The target was a DUF4170 domain-containing protein from Alphaproteobacteria, and the sequence used may represent one domain of it. Its site combined a helical face rich in aromatic side chains with neighbouring loops and a strand. The binder was a helical minibinder of 79 residues.

Target sequence: MVLCMASFWVIGGEYTDTTFTKLIAGKKKEKYGPFRTYDQAFAIWSEKSWKTFDDCFIRYKIIKKKSR

Starting binder: MTKEEIIKAFKSLDKEKAKEAFKELTKSNFSKKELKEISKEMSEWFDEMAKRQGKKSKILISMYLHFQDLIQMKLEAQS

Predicted starting complex, target first:
Amino acid sequence: MVLCMASFWVIGGEYTDTTFTKLIAGKKKEKYGPFRTYDQAFAIWSEKSWKTFDDCFIRYKIIKKKSR
Amino acid sequence: MTKEEIIKAFKSLDKEKAKEAFKELTKSNFSKKELKEISKEMSEWFDEMAKRQGKKSKILISMYLHFQDLIQMKLEAQS
Repeated sequence: MVLCMASFWVIGGEYTDTTFTKLIAGKKKEKYGPFRTYDQAFAIWSEKSWKTFDDCFIRYKIIKKKSR
Repeated sequence: MTKEEIIKAFKSLDKEKAKEAFKELTKSNFSKKELKEISKEMSEWFDEMAKRQGKKSKILISMYLHFQDLIQMKLEAQS
């Protein structure tokens, strides 16, 4: 049986604008993980998003990484 | 909170009420249909606010984006 080695991560931080394409230079790029399940990543994503609710330049997303 | 209460809190333009609604939506078990309905109502209201004011505040933009991201994350969790 081939093991599924997928992991989930929460990535983000403060961006230069609302296109969310380029992080602000000199600011820490945030990365949390690995998590075994989407729900574990979602818990972190929601906490970070809630704490930064009023800053339109701060954004996080959940990514799934397949291990190969 | 109900779907209607969450939408009302978002529309209130009160940051603290909207922030509480965000946390309640996070905990909720709304169906895909309900989540899509919430997203649609927020989008329509957001567009109408732009017409009335001619511009949108950074707080309104942030609240809107965070709510739509949350809805998308919950929809993906149900996939």

The target's helix presented Tyr38, Phe42, Trp45 and Trp50, and led into a loop carrying Phe53, Asp54, Asp55, Cys56 and Phe57. The binder faced this surface with its second and fourth helices. All structures and binding outcomes described here were predicted by computation rather than measured.

## Mutant 1: Lys19Val, His66Lys

Lys19Val with His66Lys scored above the starting design. On helix 4, His66 had touched the target's Ser49 and Phe53 and hydrogen-bonded to the backbone of its Thr52. Lysine kept these contacts and also bonded to the backbone of target Asp55 and Ile58, as suits a flexible side chain whose amine can reach several carbonyls. On helix 2, Val19 stayed against target Trp50 and Phe53 but lost a backbone hydrogen bond to Trp50. Lys66 seemed the likelier source of the gain, though it was not tested alone. This mutant became the current lead.

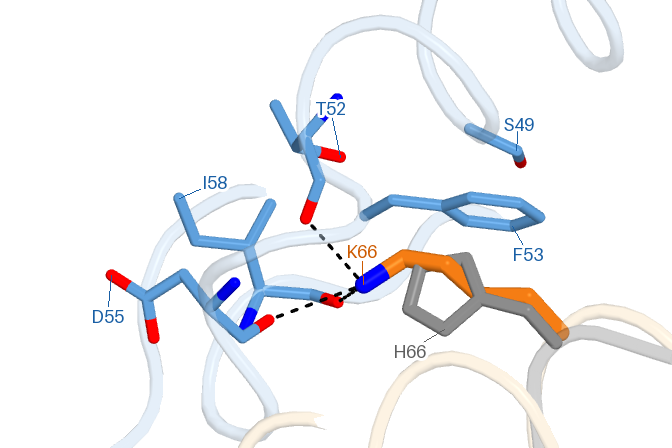
His66Lys, with the old side chain in gray, the new one in orange, and target Ser49, Thr52, Phe53, Asp55 and Ile58 in blue. These views use one predicted model apiece and draw its polar contacts as dashes; the text follows the consensus of the predictions, so the two can differ.

## Mutant 2: Phe22Ile, Lys74Leu

With Phe22Ile and Lys74Leu, the modelled interface deteriorated sharply, and both were discarded. Phe22 had reached from helix 2 to the target's Trp45, Ser46, Ser49, Trp50 and Phe53, whereas isoleucine met only Trp50. Leu74 gave up just a marginal contact with target Phe42. The likelier problem was therefore that a short, branched side chain could not replace a broad ring among the target's aromatics.

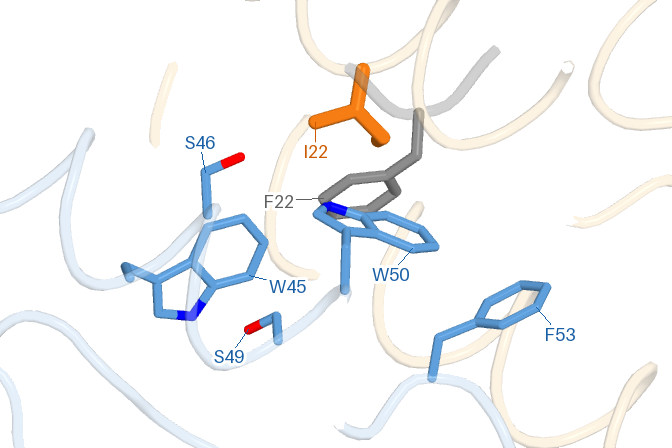
Phe22Ile beside target Trp45, Ser46, Ser49, Trp50 and Phe53.

## Mutant 3: Ala18Gly, Val19Lys, Glu76Ala

Ala18Gly, Val19Lys and Glu76Ala together outperformed the current lead in silico and were carried forward. The restored Lys19 regained its backbone hydrogen bond to target Trp50. Gly18 only grazed target Phe53, where alanine had rested, and Ala76 brushed target Tyr38, whereas glutamate had held no steady contact. The binder's Ile59 and Ser62 also came against target Asp54, and its Met73 gained a backbone hydrogen bond to target Tyr38. The helices may have settled into a better fit, but no single mutation could be credited.

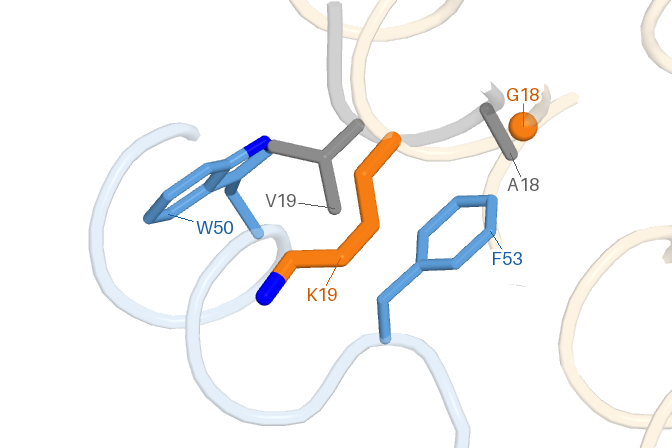
Val19Lys and Ala18Gly beside target Trp50 and Phe53.

## Mutant 4: Lys15Tyr, Lys66Met

The calculation disfavored Lys15Tyr with Lys66Met, so the current lead stood. On helix 2, Tyr15 lay against target Trp50 and Phe53 at the cost of lysine's salt bridge to target Asp54. Met66 stayed near target Ser49 and Phe53 and added Trp50, but had no amine to bond with the target's backbone. The added nonpolar contact apparently did not repay the lost polar interactions.

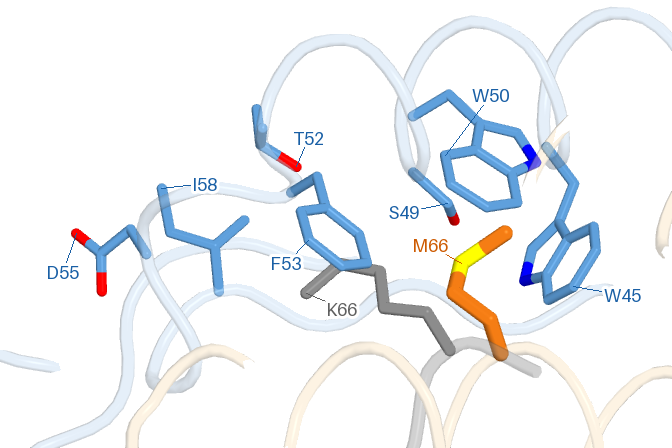
Lys66Met among target residues including Ser49, Trp50, Thr52, Phe53, Asp55 and Ile58.

## Mutant 5: Thr26Ile, Leu70Ala

Thr26Ile with Leu70Ala scored about level with the current lead and was not kept. On helix 2, Ile26 retained threonine's contact with target Phe42 and added Ser46. On helix 4, the shorter Ala70 still reached target Trp45 but no longer Phe42. A gain may have offset a loss, or neither may have mattered much.

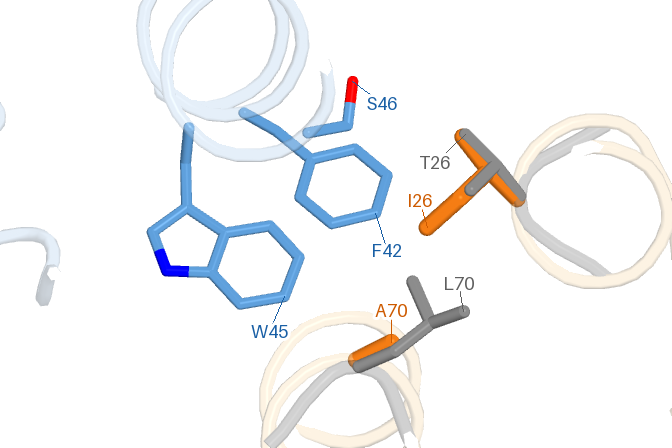
Thr26Ile and Leu70Ala with target Phe42, Trp45 and Ser46.

## Mutant 6: Gly18Val, Thr26Phe

Gly18Val and Thr26Phe scored far below the current lead and were dropped. Val18 made fuller contact with target Phe53 than glycine had, and Phe26 touched target Ser46 as well as Phe42. Elsewhere, binder Lys19 lost its backbone hydrogen bond to target Trp50, and binder Ile61 left target Cys56. The contacts alone did not explain so large a fall, though added bulk at both positions may have disturbed the seating of helix 2.

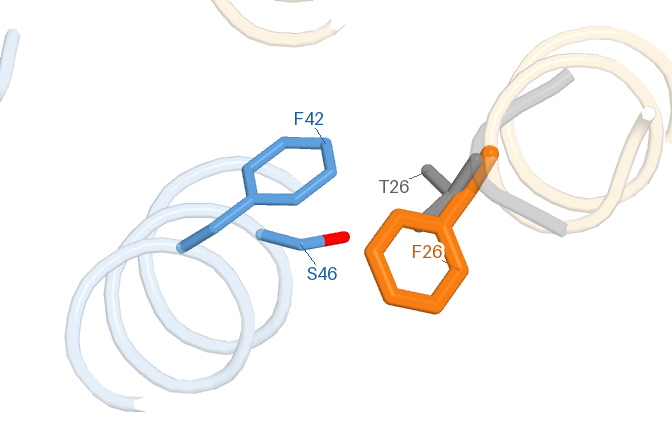
Thr26Phe next to target Phe42 and Ser46.

## Mutant 7: Gly18Ser, Lys19Arg, Phe22Arg

The combination of Gly18Ser, Lys19Arg and Phe22Arg was strongly disfavored by the calculation and set aside. Ser18 rested against target Phe53, but Arg19 lost lysine's contact with that ring and only skimmed target Trp50. Arg22 reached Trp50 alone, just as Ile22 had. This again pointed to a need for the ring at binder position 22, although the accompanying mutations could have contributed.

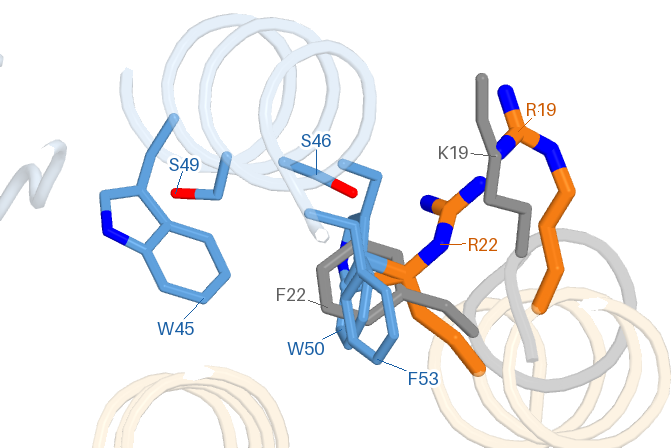
Phe22Arg and Lys19Arg with target Trp45, Ser46, Ser49, Trp50 and Phe53.

## Mutant 8: Ser62Asn, Ala77Gly

Ser62Asn and Ala77Gly, both on helix 4, made little difference in silico, and the current lead remained. Ser62 had hydrogen-bonded to the backbone of target Phe53, Asp55 and Cys56, while asparagine kept only the bond to Phe53. Gly77 lost most of alanine's contact with target Tyr38. The even result suggested that serine's hydrogen bonds were not all needed.

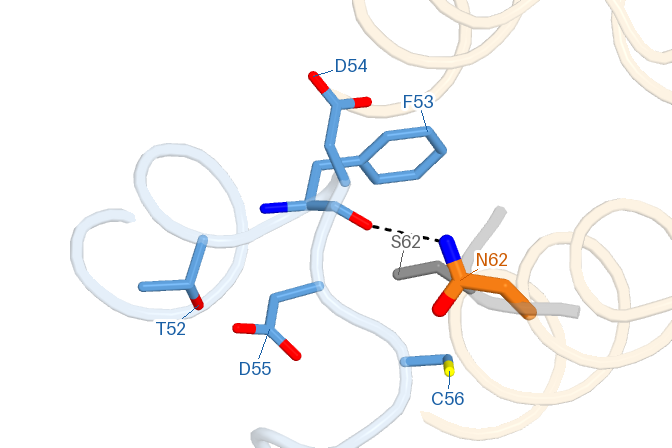
Ser62Asn beside the target segment from Thr52 to Cys56.

## Mutant 9: Ser62Ala, Met73Leu

With Ser62Ala and Met73Leu, the modelled interface improved, and this mutant became the current lead. Ala62 gave up serine's hydrogen bonds and nestled against target Asp54, Asp55 and Cys56. Further along helix 4, Leu73 kept methionine's contacts with target Tyr38, Phe42, Trp45 and Ile62, losing the one with Lys61.

The contacts offered no obvious reason for the gain. Alanine favors a helix more than serine does and has no hydroxyl to strip of water, while leucine has less flexibility to lose than methionine. Either effect might have helped.

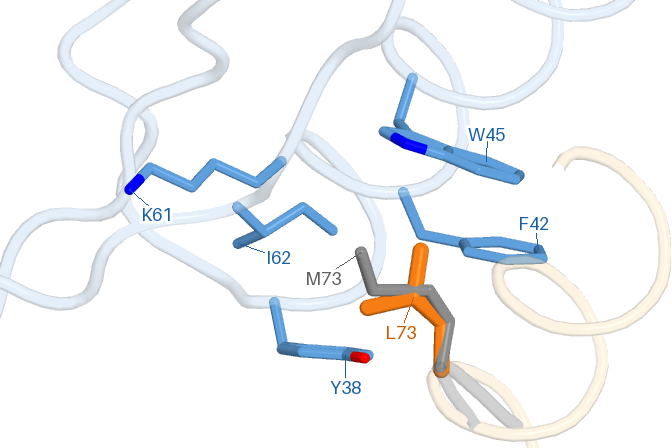
Met73Leu with target Tyr38, Phe42, Trp45, Lys61 and Ile62.

## Mutant 10: Glu16Arg, Thr26Val

Glu16Arg with Thr26Val roughly matched the current lead and was not adopted. Position 16 on helix 2 had no stable contact with the target, whichever charge it carried. Valine, which resembles threonine with a methyl in place of the hydroxyl, kept target Phe42 and added Ser46, without evident benefit.

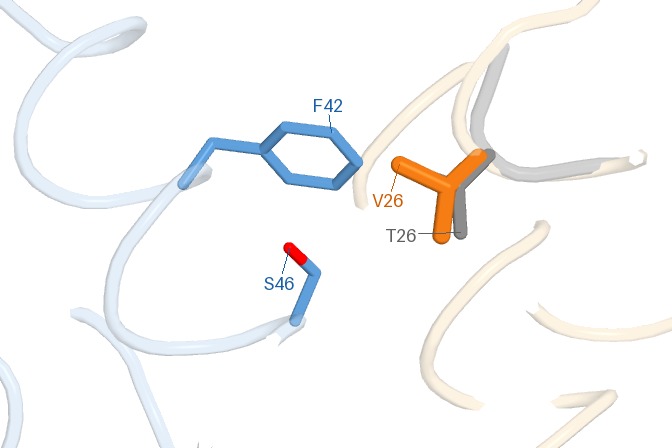
Thr26Val beside target Phe42 and Ser46.

## Mutant 11: Lys15Arg, Ile61Gln, Leu70Lys

Lys15Arg, Ile61Gln and Leu70Lys underperformed badly in silico and were rejected. Arg15 preserved the salt bridge to target Asp54. On helix 4, Gln61 left target Cys56 and only brushed Thr18. Lys70 lay against target Phe42 and Trp45, as leucine had, and added a hydrogen bond to Ser46, while binder Thr26 lost touch with that phenylalanine. Placing a charge in this hydrophobic patch plausibly cost more than the new bond returned, though the loss at position 61 may also have counted.

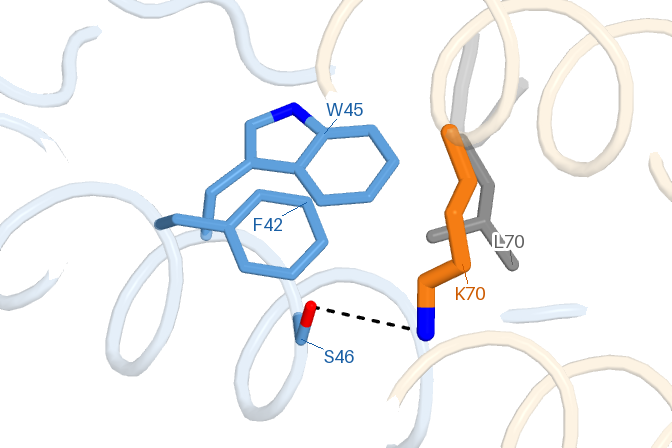
Leu70Lys with target Phe42, Trp45 and Ser46.

## Mutant 12: Thr26Val, Ala77Gly

The calculation was indifferent to Thr26Val with Ala77Gly, and neither was retained. Val26 again added target Ser46 to the existing Phe42 contact, while removing the methyl at binder position 77 loosened the contact with target Tyr38. Both positions appeared to tolerate small changes.

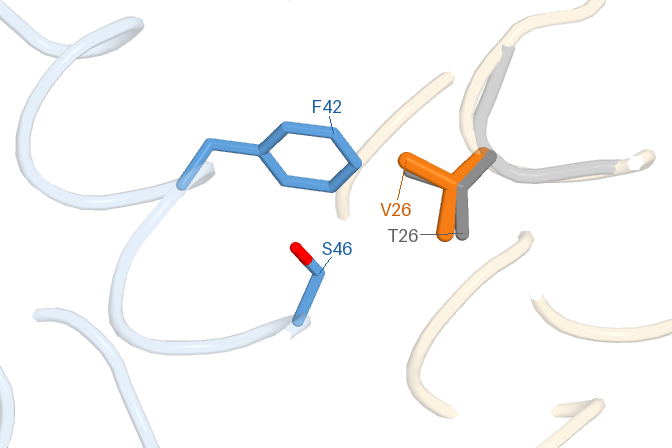
Thr26Val and the target's Phe42 and Ser46.

## Mutant 13: Thr26Val, Glu41Asp, Ala77Gly

Thr26Val, Glu41Asp and Ala77Gly scored on a par with the current lead, which stayed in place. Val26 and Gly77 behaved as in the previous mutant, leaving Glu41Asp as the only difference. That residue sat on helix 3 with no lasting target contact in either form, which probably explained why shortening it changed little.

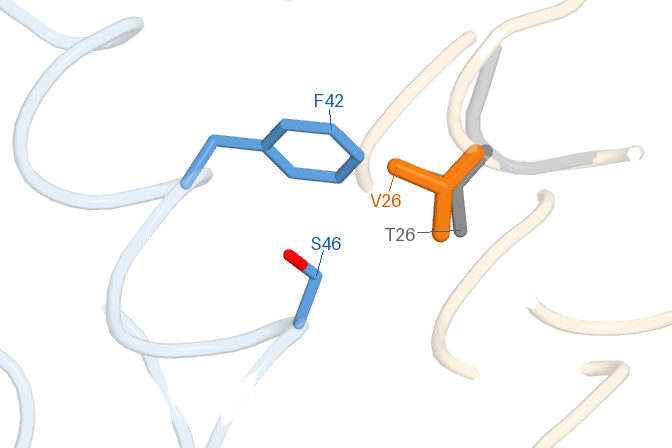
Thr26Val shown with target Phe42 and Ser46.

## Mutant 14: Lys19Met, Leu65Trp, Asp69Tyr

Under Lys19Met, Leu65Trp and Asp69Tyr, the modelled interface deteriorated, and none was kept. Met19 reproduced lysine's contacts with target Trp50 and Phe53, including the backbone hydrogen bond. On helix 4, Trp65 met target Phe20 as leucine had. Tyr69 stayed on target Trp45, reached Lys61 and bonded to the backbone of Ile62, but forfeited aspartate's salt bridge with target Arg59. The lost charge pair was a plausible cause, as was crowding by the larger rings.

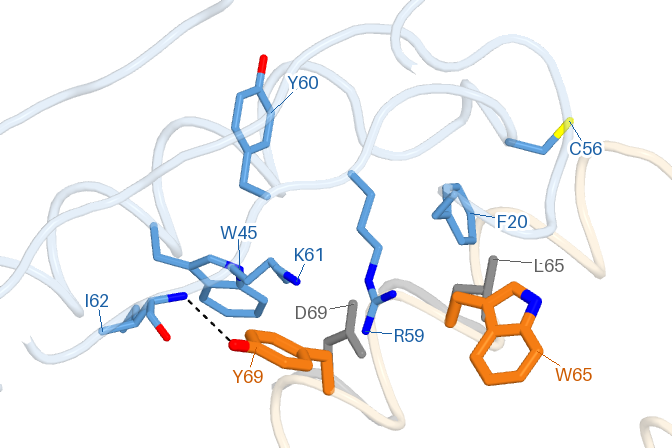
Asp69Tyr and Leu65Trp among target residues including Phe20, Trp45, Arg59, Lys61 and Ile62.

## Mutant 15: Glu16Arg, Glu34Gln

Glu16Arg with Glu34Gln was neither favored nor disfavored, and the current lead was unchanged. These positions, on helices 2 and 3, made no persistent contact with the target before or after. Making the binder more positive away from the interface seemed to offer nothing.

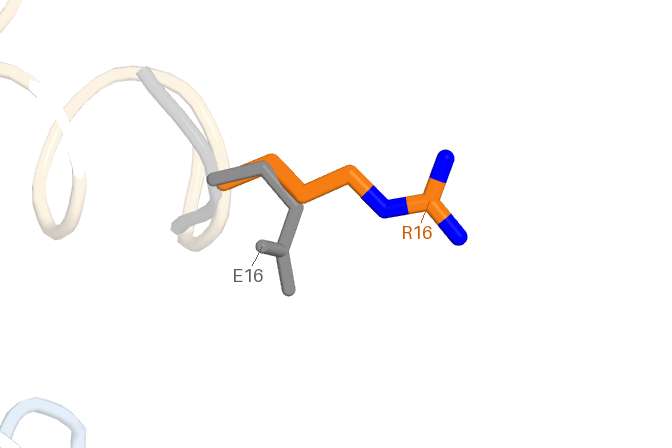
Glu16Arg, with no target residue near enough to be drawn.

## Mutant 16: Glu16Arg, Ala50Arg, Lys58Leu

Glu16Arg, Ala50Arg and Lys58Leu performed much like the current lead in silico and were not carried forward. Neither the binder's Arg16 nor its Arg50, on helix 3, engaged the target, and nor had the residues they replaced. On helix 4, Leu58 kept lysine's contact with target Cys56 but lost Phe57, a loss that appeared tolerable in this setting.

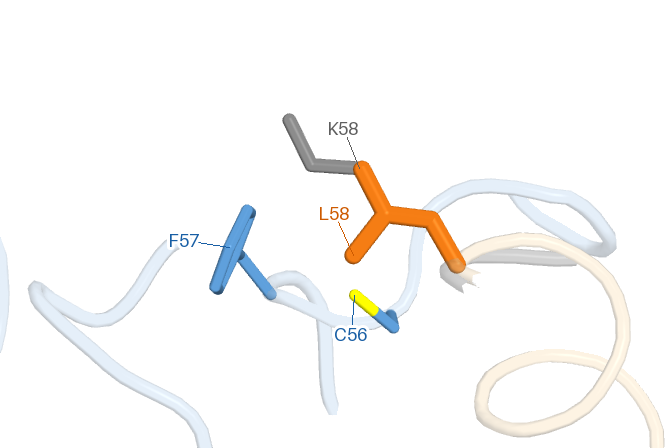
Lys58Leu beside target Cys56 and Phe57.

## Mutant 17: Lys23Ala, Ile59Leu, Ile61Tyr

With Lys23Ala, Ile59Leu and Ile61Tyr, the modelled interface held roughly steady, so the current lead was retained. On helix 2, Ala23 surrendered most of lysine's contact with target Trp50. On helix 4, Leu59 touched target Asp54 as isoleucine had, and Tyr61 exchanged target Cys56 for Thr18. These changes may have been minor or may have cancelled out.

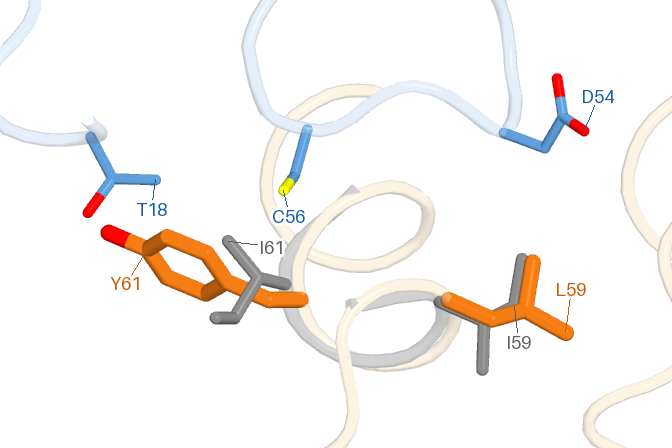
Ile61Tyr and Ile59Leu with target Thr18, Asp54 and Cys56.

## Mutant 18: Lys58Leu, Ile61Tyr

Lys58Leu paired with Ile61Tyr scored below the current lead and was discarded. Leu58 again lost target Phe57, while Tyr61 reached target Thr18 and this time kept Cys56. Each mutation had been tolerated in other company, and the contacts did not clearly explain the decline. Lying about a helical turn apart, the new side chains may have competed for space around the target's cysteine.

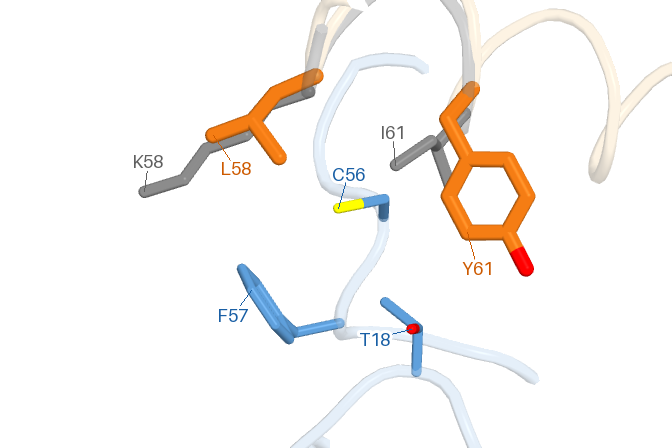
Ile61Tyr and Lys58Leu with target Thr18, Cys56 and Phe57.

## The resulting design and the target's preferences

Mutant 9 was the best design overall. It scored far above the start, and its interface was predicted with confidence. It carried Ala18Gly, Ser62Ala, His66Lys, Met73Leu and Glu76Ala, with position 19 back at its original lysine.

Final binder: MTKEEIIKAFKSLDKEKGKEAFKELTKSNFSKKELKEISKEMSEWFDEMAKRQGKKSKILIAMYLKFQDLIQLKLAAQS

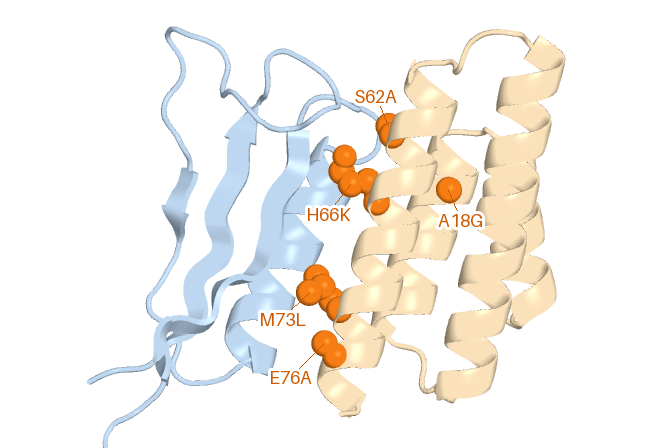
The whole final complex, with the target in pale blue, the binder in pale orange and the side chains that differ from the start as orange spheres.

Against the target's aromatic helix, the predictions favored a closely fitted hydrophobic surface. The binder's Phe22 lay among target Trp45, Trp50 and Phe53, with binder Lys19 alongside, and its Leu70 and Leu73 covered target Phe42 and Trp45. Small residues were favored facing the target's loop, with glycine at binder position 18 and alanine at 62, while position 26 accepted threonine, valine or isoleucine.

Along the loop and strand, the predictions favored specific polar partners: a lysine at binder position 66 donating hydrogen bonds to the target's backbone, a positive side chain at 15 for target Asp54, and an aspartate at 69 for target Arg59. Because mutations came in groups, these assignments remained inferences.

The predictions argued against removing the ring at binder position 22, placing a positive charge at 22 or 70, enlarging 18 and 26 together, pairing Leu58 with Tyr61, or trading salt bridges for aromatic bulk. Mutants with changes away from the interface showed no gain, and extra contacts alone were a poor guide. The favored designs kept the target's aromatic face covered and its Asp54 and Arg59 paired with opposite charges.